Designing a nanobody against an Ignavibacteria DUF433 protein

The target is a DUF433 domain-containing protein from an Ignavibacteria bacterium: MSKVINIDPEIMSGAPVFAGSRVTIKTFFDYLEQGHSIEDFLEGFPSVSREQVLNLLDLARQTLTCKEKLSMIYEDIVR

The starting nanobody, numbered sequentially along its chain, is: EVQLLESGGGLVQPGGSLRLSCAASGRSISGSDLAWFRQAPGKERELVSEITNDGKINYADSVKGRFTISRDNSKNTLYLQMNSLKPEDTAVYYCNALVFTEDITREYWGQGTLVTVSS

Predicted complex (target, then binder):
């Protein structure tokens, strides 16, 4: 299984990046929040592959759709 | 759009020095996250050095103490001073920029410049 996220103090001051790149995970979510597509992102960041983006989304989906994992990171869950 | 053009590569003997330049056009790279990468034949491209938009500088362990990254915003140019060159430094060197414009960031690559360190 290819690594998706890399954290290295010598790369972007330790910010989480897509493995093999200097592109932060935050940048990807900023793109989506601004209304851009995954295709727009991939065109803008040649060092990131579609597979990496899909694997990142899969990781997020597994975390956010699991009650136990979500409860570990989100205090203010509405009942 | 941004275009990046590397220059300064060539053939040099071990222990020698070269200075690589990366001239940017199209937009200012002031405030951009800039880097040098290299790729030796048959190897994966690797990060050599970076200078982030807040001015922090990092080097790969293999070049630390021998290479110096810098930029000159007035010339819109990124530099890599390479001293005490070794045969293992032989590679195509690429300029990389993460440029923020108009609320969007994009990644740009140069075409590369060949550095050969050989007797």
């Amino acid at each position: 299984m290819s690594k998706v996220i890399n954290i290295d103090p010598e790369i972007m001051s330790g910010a989480p990046v897509f493995a093999g790149s200097r592109v932060t995970i935050k940048t990807f979510f900023d793109y989506l929040e601004q209304g851009h597509s995954i295709e727009d992102f991939l065109e803008g960041f040649p060092s990131v592959s579609r597979e990496q983006v899909l694997n990142l989304l899969d990781l997020a989906r597994q975390t956010l759709t699991c009650k136990e994992k979500l409860s570990m990171i989100y205090e203010d869950i509405v009942r | 759009e941004v275009q990046l053009l590397e220059s300064g590569g060539g053939l040099v003997q071990p222990g020698g020095s070269l200075r690589l330049s990366c001239a940017a056009s199209g937009r200012s790279i002031s405030g951009s996250d800039l880097a040098w990468f290299r790729q030796a034949p048959g190897k994966e491209r690797e990060l050599v050095s970076e200078i982030t938009n807040d001015g922090k500088i990092n080097y790969a362990d293999s070049v630390k103490g021998r290479f110096t990254i810098s930029r000159d915003n007035s010339k819109n140019t990124l530099y890599l001073q390479m001293n005490s060159l070794k045969p293992e430094d032989t590679a195509v060197y690429y300029c990389n920029a993460l440029v923020f414009t108009e609320d969007i960031t994009r990644e740009y690559w140069g075409q590369g410049t060949l550095v050969t360190v050989s007797s």

Nothing here has been tested at the bench: the structures and all changes in binding are a model's predictions.

What does A35N do in the nanobody's CDR1? In the starting design, our first baseline, A35 rests against the target's R22. Computed binding goes down, and the model cannot place the variant with confidence. Asparagine can hydrogen bond to arginine, but there may be too little room for it here.

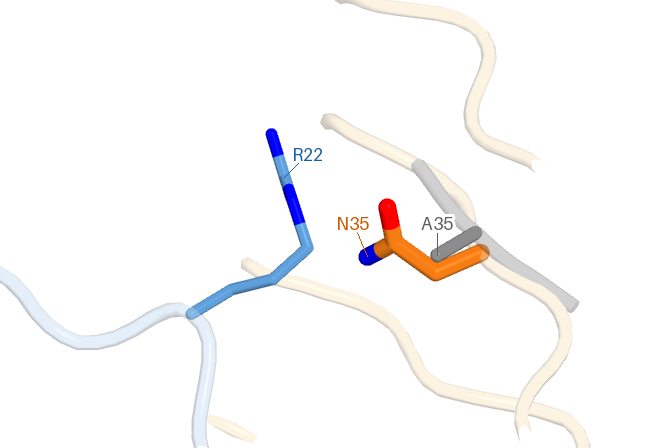
A35N beside the target's R22, with the old side chain in gray, the new one in orange and the target in blue. The close-ups each come from a single predicted structure, whose polar contacts are dashed; the text follows the consensus of the predictions, so the two can differ.

How does N96W fare in CDR3? N96 makes a hydrogen bond to that same target arginine. Computed binding goes down, again without a reliable pose. Tryptophan probably forfeits the bond and crowds the space around R22.

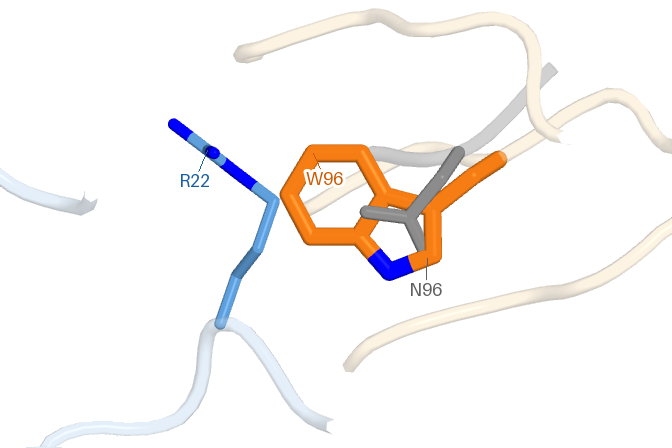
N96W near the target's R22.

What happens with I104P, farther along CDR3? I104 lies against the target's Y31 and H36. The substitution sends computed binding down. Proline still touches both rings, but the binder's neighboring D103 loses its backbone hydrogen bond to the target's Q34. The rigid residue may bend the loop into a poorer fit.

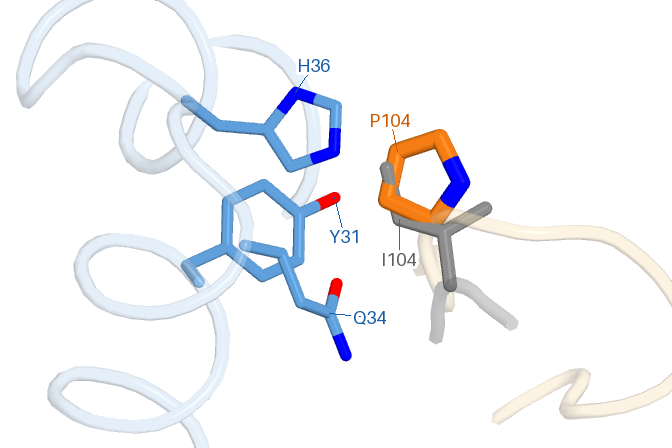
I104P with the target's Y31, Q34 and H36.

What about D103S? The aspartate reaches the target's Q34 through that backbone hydrogen bond. Computed binding holds about level, so the baseline stays. Serine keeps the bond, which suggests that the negative side chain adds little.

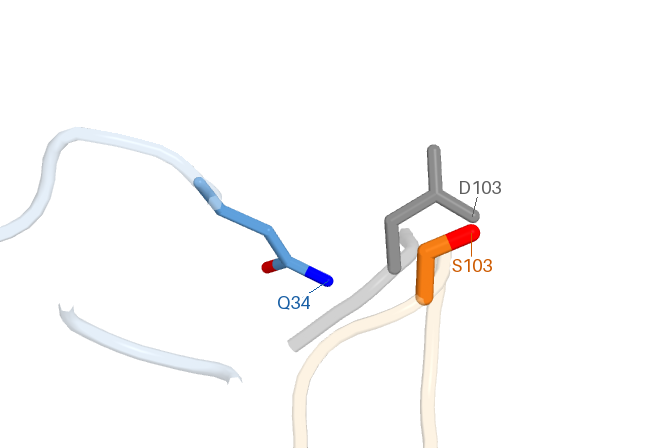
D103S next to the target's Q34.

What does L34M change in CDR1? The binder's L34 only grazes the target's R22. Computed binding hardly moves, and leucine remains. Methionine is just as marginal a contact, so this swap between hydrophobic side chains probably goes unnoticed by the target.

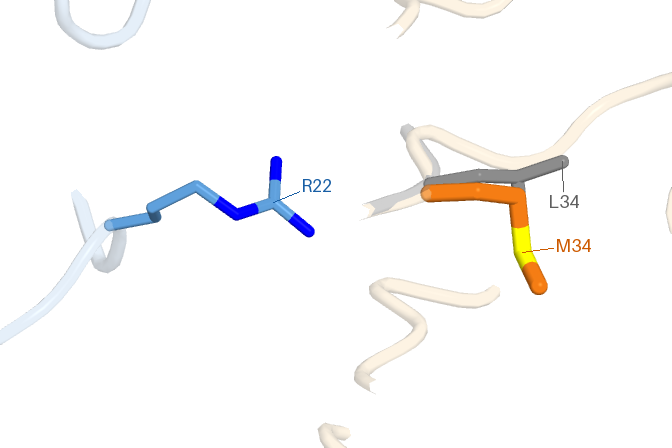
L34M and the target's R22.

How does E107D play out in CDR3? E107 is a busy residue: its backbone hydrogen bonds to the backbone of the target's G44, it lies against F45 and P46, and it hydrogen bonds to both the backbone and side chain of S47. Computed binding goes down sharply, leaving no trustworthy pose. Aspartate has the same charge but is one carbon shorter, so reach seems to matter.

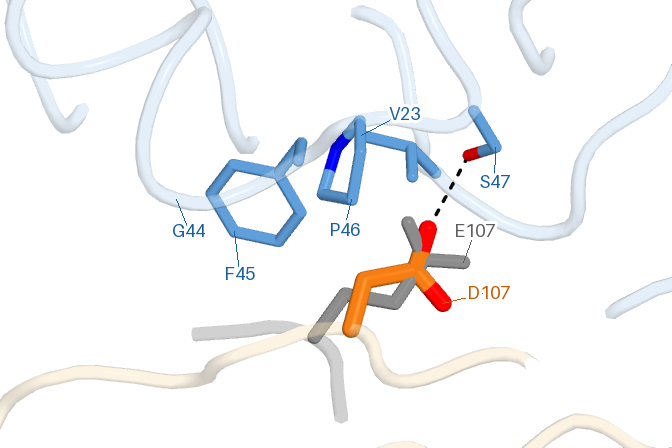
E107D with the target's V23, G44, F45, P46 and S47.

And E107H? This trial replaces the same glutamate, with its contacts from the target's G44 through S47. Here too computed binding goes far down, and the complex is uncertain. A histidine ring presumably cannot reproduce the way a carboxylate on a flexible stem meets S47.

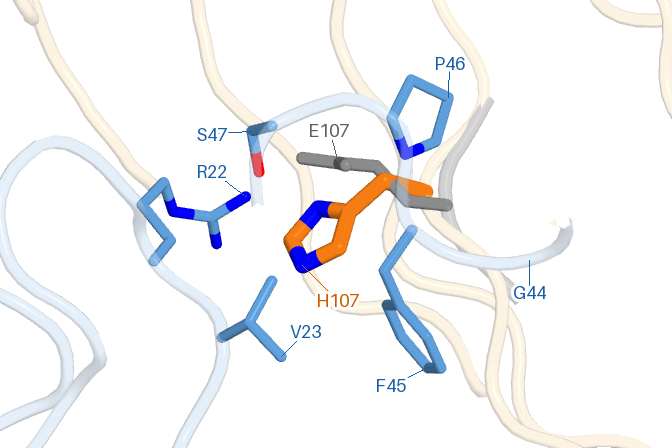
E107H laid onto the baseline's pose, with the target's R22, V23 and G44 through S47.

What comes of D33S+L98Y+D103E? In CDR1, D33 touches the target's M12. In CDR3, L98 nestles among the target's M12, R22 and F45, while D103 has its backbone bond to Q34. Together they take computed binding down.

The binder's S33 makes a backbone hydrogen bond to R22, and E103 only brushes Q34. Y98 keeps M12 and F45, trades R22 for V23, and hydrogen bonds to the target's T27 and the backbone of T24. Those new bonds evidently do not make up for what is disturbed, though no single substitution can be blamed.

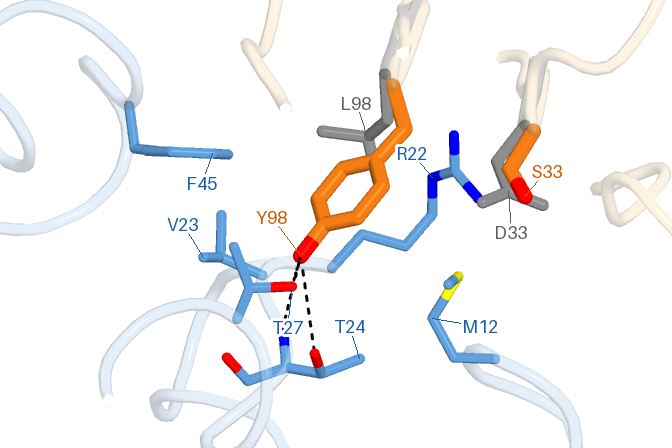
L98Y and D33S with the target's M12, R22, V23, T24, T27 and F45.

What is the effect of T105L in CDR3? T105 hydrogen bonds through its backbone to the target's Y31 and leans on F45. Computed binding goes up, and this design becomes the baseline. Leucine keeps both contacts, and its larger, nonpolar side chain probably suits the aromatic surface better. The binder's D103 loses its bond to the target's Q34, so that bond appears dispensable.

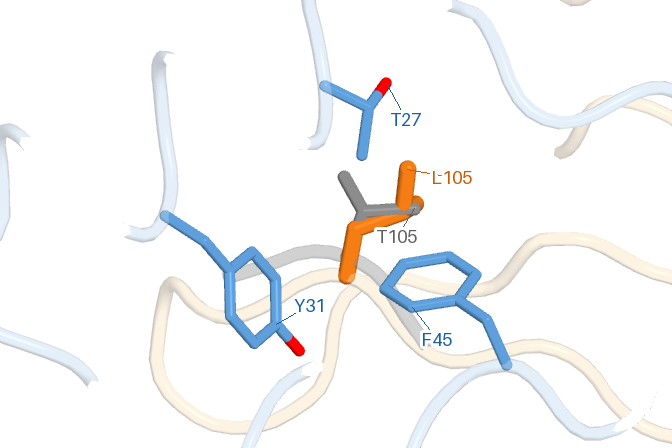
T105L among the target's T27, Y31 and F45.

Where does L34T+L105I+E107R lead? The binder's L34 skims the target's R22, L105 meets Y31 and F45, and E107 holds the stretch from G44 to S47. Computed binding goes down steeply, and the model finds no convincing arrangement. Losing the glutamate is a likely cause, given the earlier trials there, but this combination cannot separate the effects.

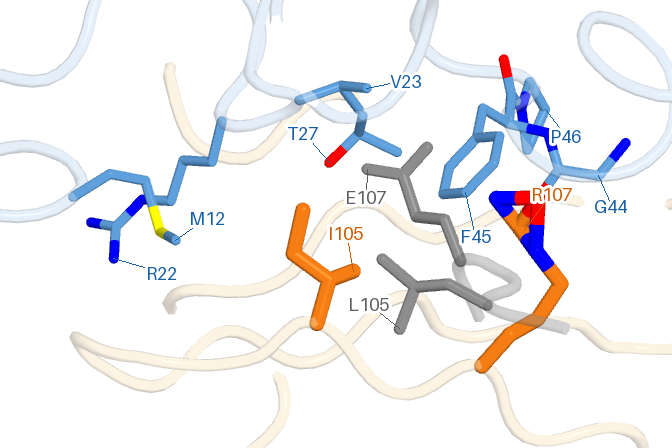
E107R and L105I with target residues including R22, T27, G44, F45 and P46.

How does the interface respond to E50R in CDR2? E50 forms a salt bridge with the target's R22, hydrogen bonds to the backbone of M12 and touches I11. The result is a large step down in computed binding. The new arginine sits close to R22, probably replacing attraction with repulsion.

Other contacts shift as well. The binder's D33 leaves M12 to form a salt bridge and a backbone hydrogen bond with R22. The target's E10 loses both its contact with the binder's N58 and its salt bridge with the framework residue K64.

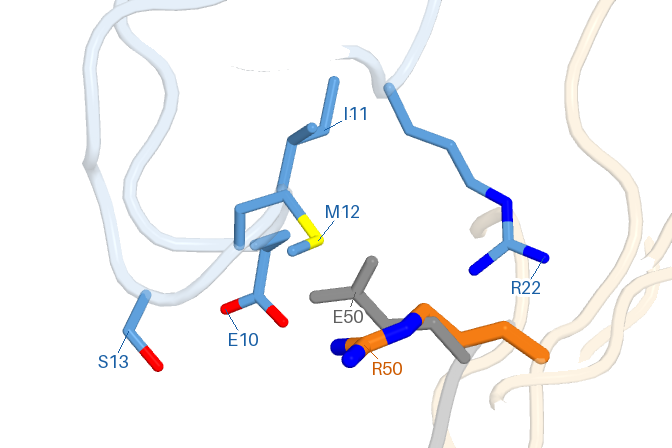
E50R with the target's E10, I11, M12, S13 and R22.

What does K56N do, also in CDR2? K56 makes only glancing contact with the target's S13. Computed binding is essentially unchanged, and the baseline keeps its lysine. Asparagine does hydrogen bond to S13, but a bond at the rim may be worth little more than the bonds to water it replaces.

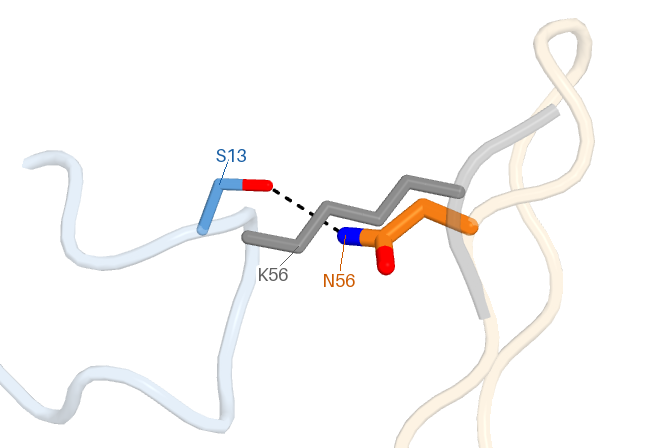
K56N beside the target's S13.

What about N58V in the same loop? N58 sits against the target's E10. Computed binding goes down by a wide margin. Valine still touches E10, and the binder's K56 gains a hydrogen bond to S13. However, the binder's E50 loses its contact with I11 and its bond to the M12 backbone, and D33 also comes away from M12. A branched, nonpolar side chain here seems to unsettle the fit along this target loop.

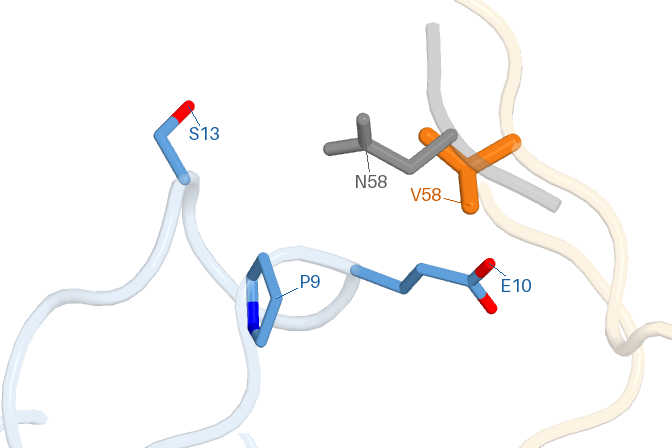
N58V with the target's P9, E10 and S13.

How does L105V compare with the baseline? L105 has its backbone bond to the target's Y31 and its contact with F45. With valine, computed binding goes down. Both contacts survive, though the binder's D33 loses touch with the target's M12. The shorter side chain may cover less of the aromatic surface.

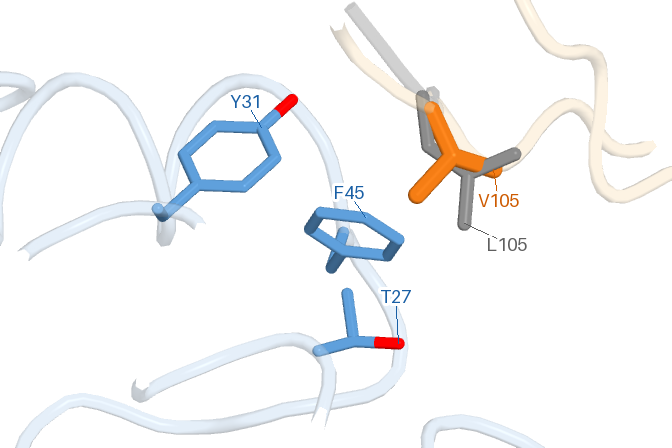
L105V with the target's T27, Y31 and F45.

And L105I on its own? It replaces the same leucine, beside the target's Y31 and F45, with an isomer. Down goes computed binding. The contacts are unchanged and do not explain why, but shape offers a clue. Threonine, valine and isoleucine all branch right next to the backbone, whereas leucine branches one carbon farther out and may fit more easily.

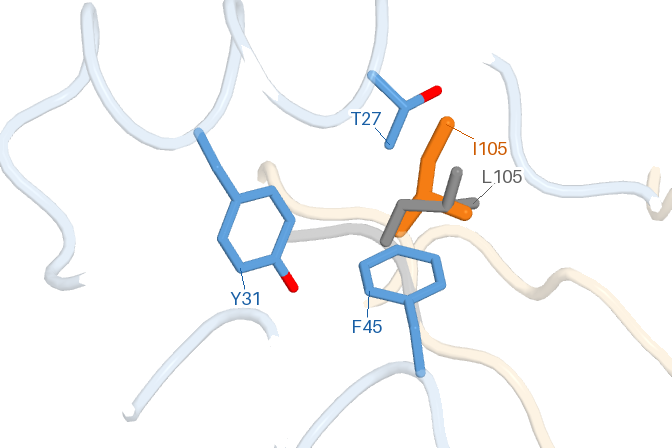
L105I with the target's T27, Y31 and F45.

What happens with L34F? The binder's L34 is still at the fringe of the target's R22. Computed binding stays about where it was, and so does the baseline. Phenylalanine makes equally faint contact, while the binder's K56 gains a bond to the target's S13 and D33 loses M12. Like methionine, it seems tolerated without offering anything useful.

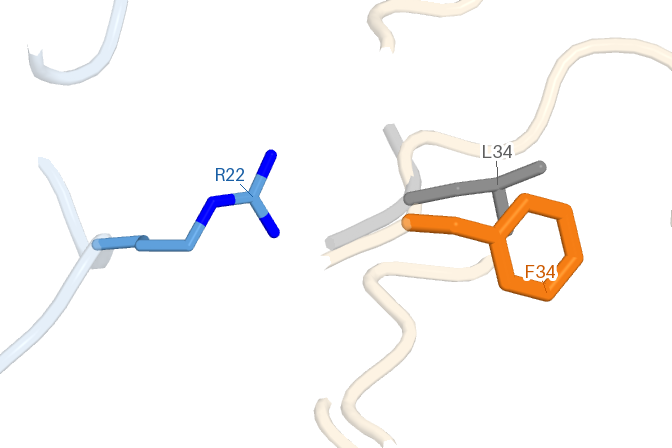
L34F near the target's R22.

How does N58S turn out? The asparagine again starts out against the target's E10. Computed binding goes up, making this the new baseline. Serine keeps the contact and adds a hydrogen bond to the E10 backbone, while the binder's D33 gains a backbone bond to the target's R22. Considering asparagine and valine too, the site appears to prefer a small polar group that can reach the target's main chain.

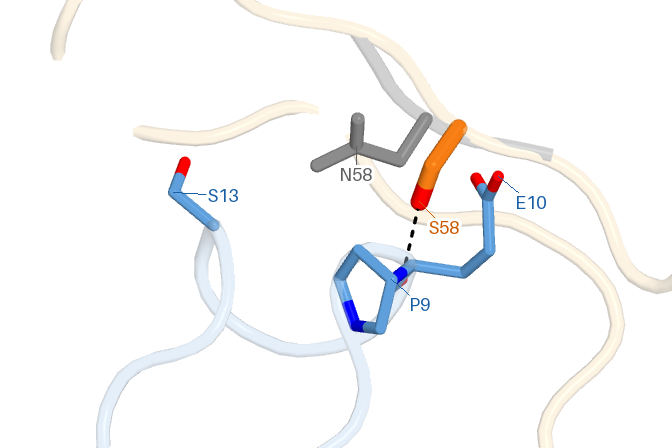
N58S with the target's P9, E10 and S13.

What does T52L+T101V+I104L do? In CDR2, T52 touches the target's M12. In CDR3, T101 has no consistent partner, and I104 lies against the target's Y31 and H36. The combination moves computed binding up, and all three substitutions are kept. L52 and L104 have the same partners as before, and V101 still has no lasting contact. Better hydrophobic fit at M12 or the two rings is plausible, but the contacts do not show it, and the credit belongs to the set.

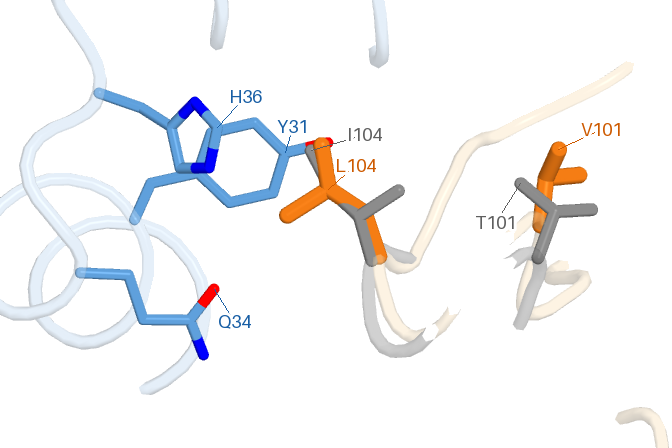
I104L and T101V with the target's Y31, Q34 and H36.

That design is the best overall, carrying T52L+N58S+T101V+I104L+T105L. Its interface is modelled with confidence, and its computed binding is far above that of the starting nanobody.

Its sequence is: EVQLLESGGGLVQPGGSLRLSCAASGRSISGSDLAWFRQAPGKERELVSEILNDGKISYADSVKGRFTISRDNSKNTLYLQMNSLKPEDTAVYYCNALVFVEDLLREYWGQGTLVTVSS

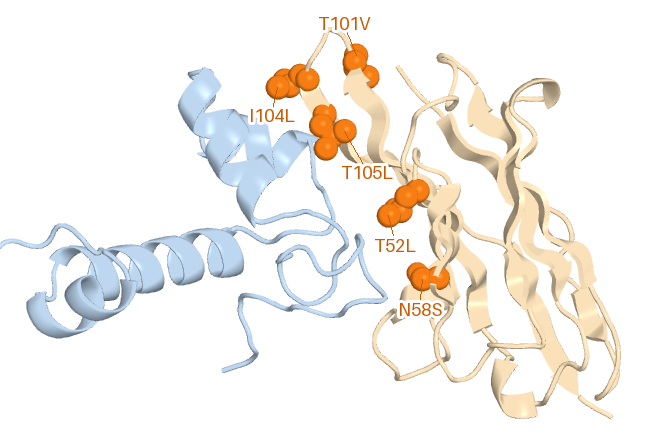
The final complex, with the target in pale blue, the binder in pale orange and the side chains that differ from the start as orange spheres.

So what does this target want from a binder? The predictions favor keeping two glutamates: E50, paired with the target's R22 and the M12 backbone, and E107, fitted to the stretch from G44 to S47. Around R22 they favor a small alanine at binder position 35 and a hydrogen-bonding asparagine at 96. Beside the target's E10, serine does best at 58. The nanobody's framework also takes part, with F37 at R22, L47 at I11, K64 at E10 and W109 at P46 and S47, though none of these was varied.

On the target's nonpolar surfaces, the predictions favor leucine, most clearly at binder position 105 beside Y31 and F45. The best design also has leucine at 98, against M12, R22 and F45, and at 52 and 104, although those choices were tested only in combinations.

The things to avoid are a positive charge at 50 facing R22, extra bulk at 35 or 96, a shortened or replaced glutamate at 107, valine at 58, proline at 104, and side chains that branch next to the backbone at 105. Single substitutions at 34, 56 and 103 make little predicted difference, even when one adds a hydrogen bond.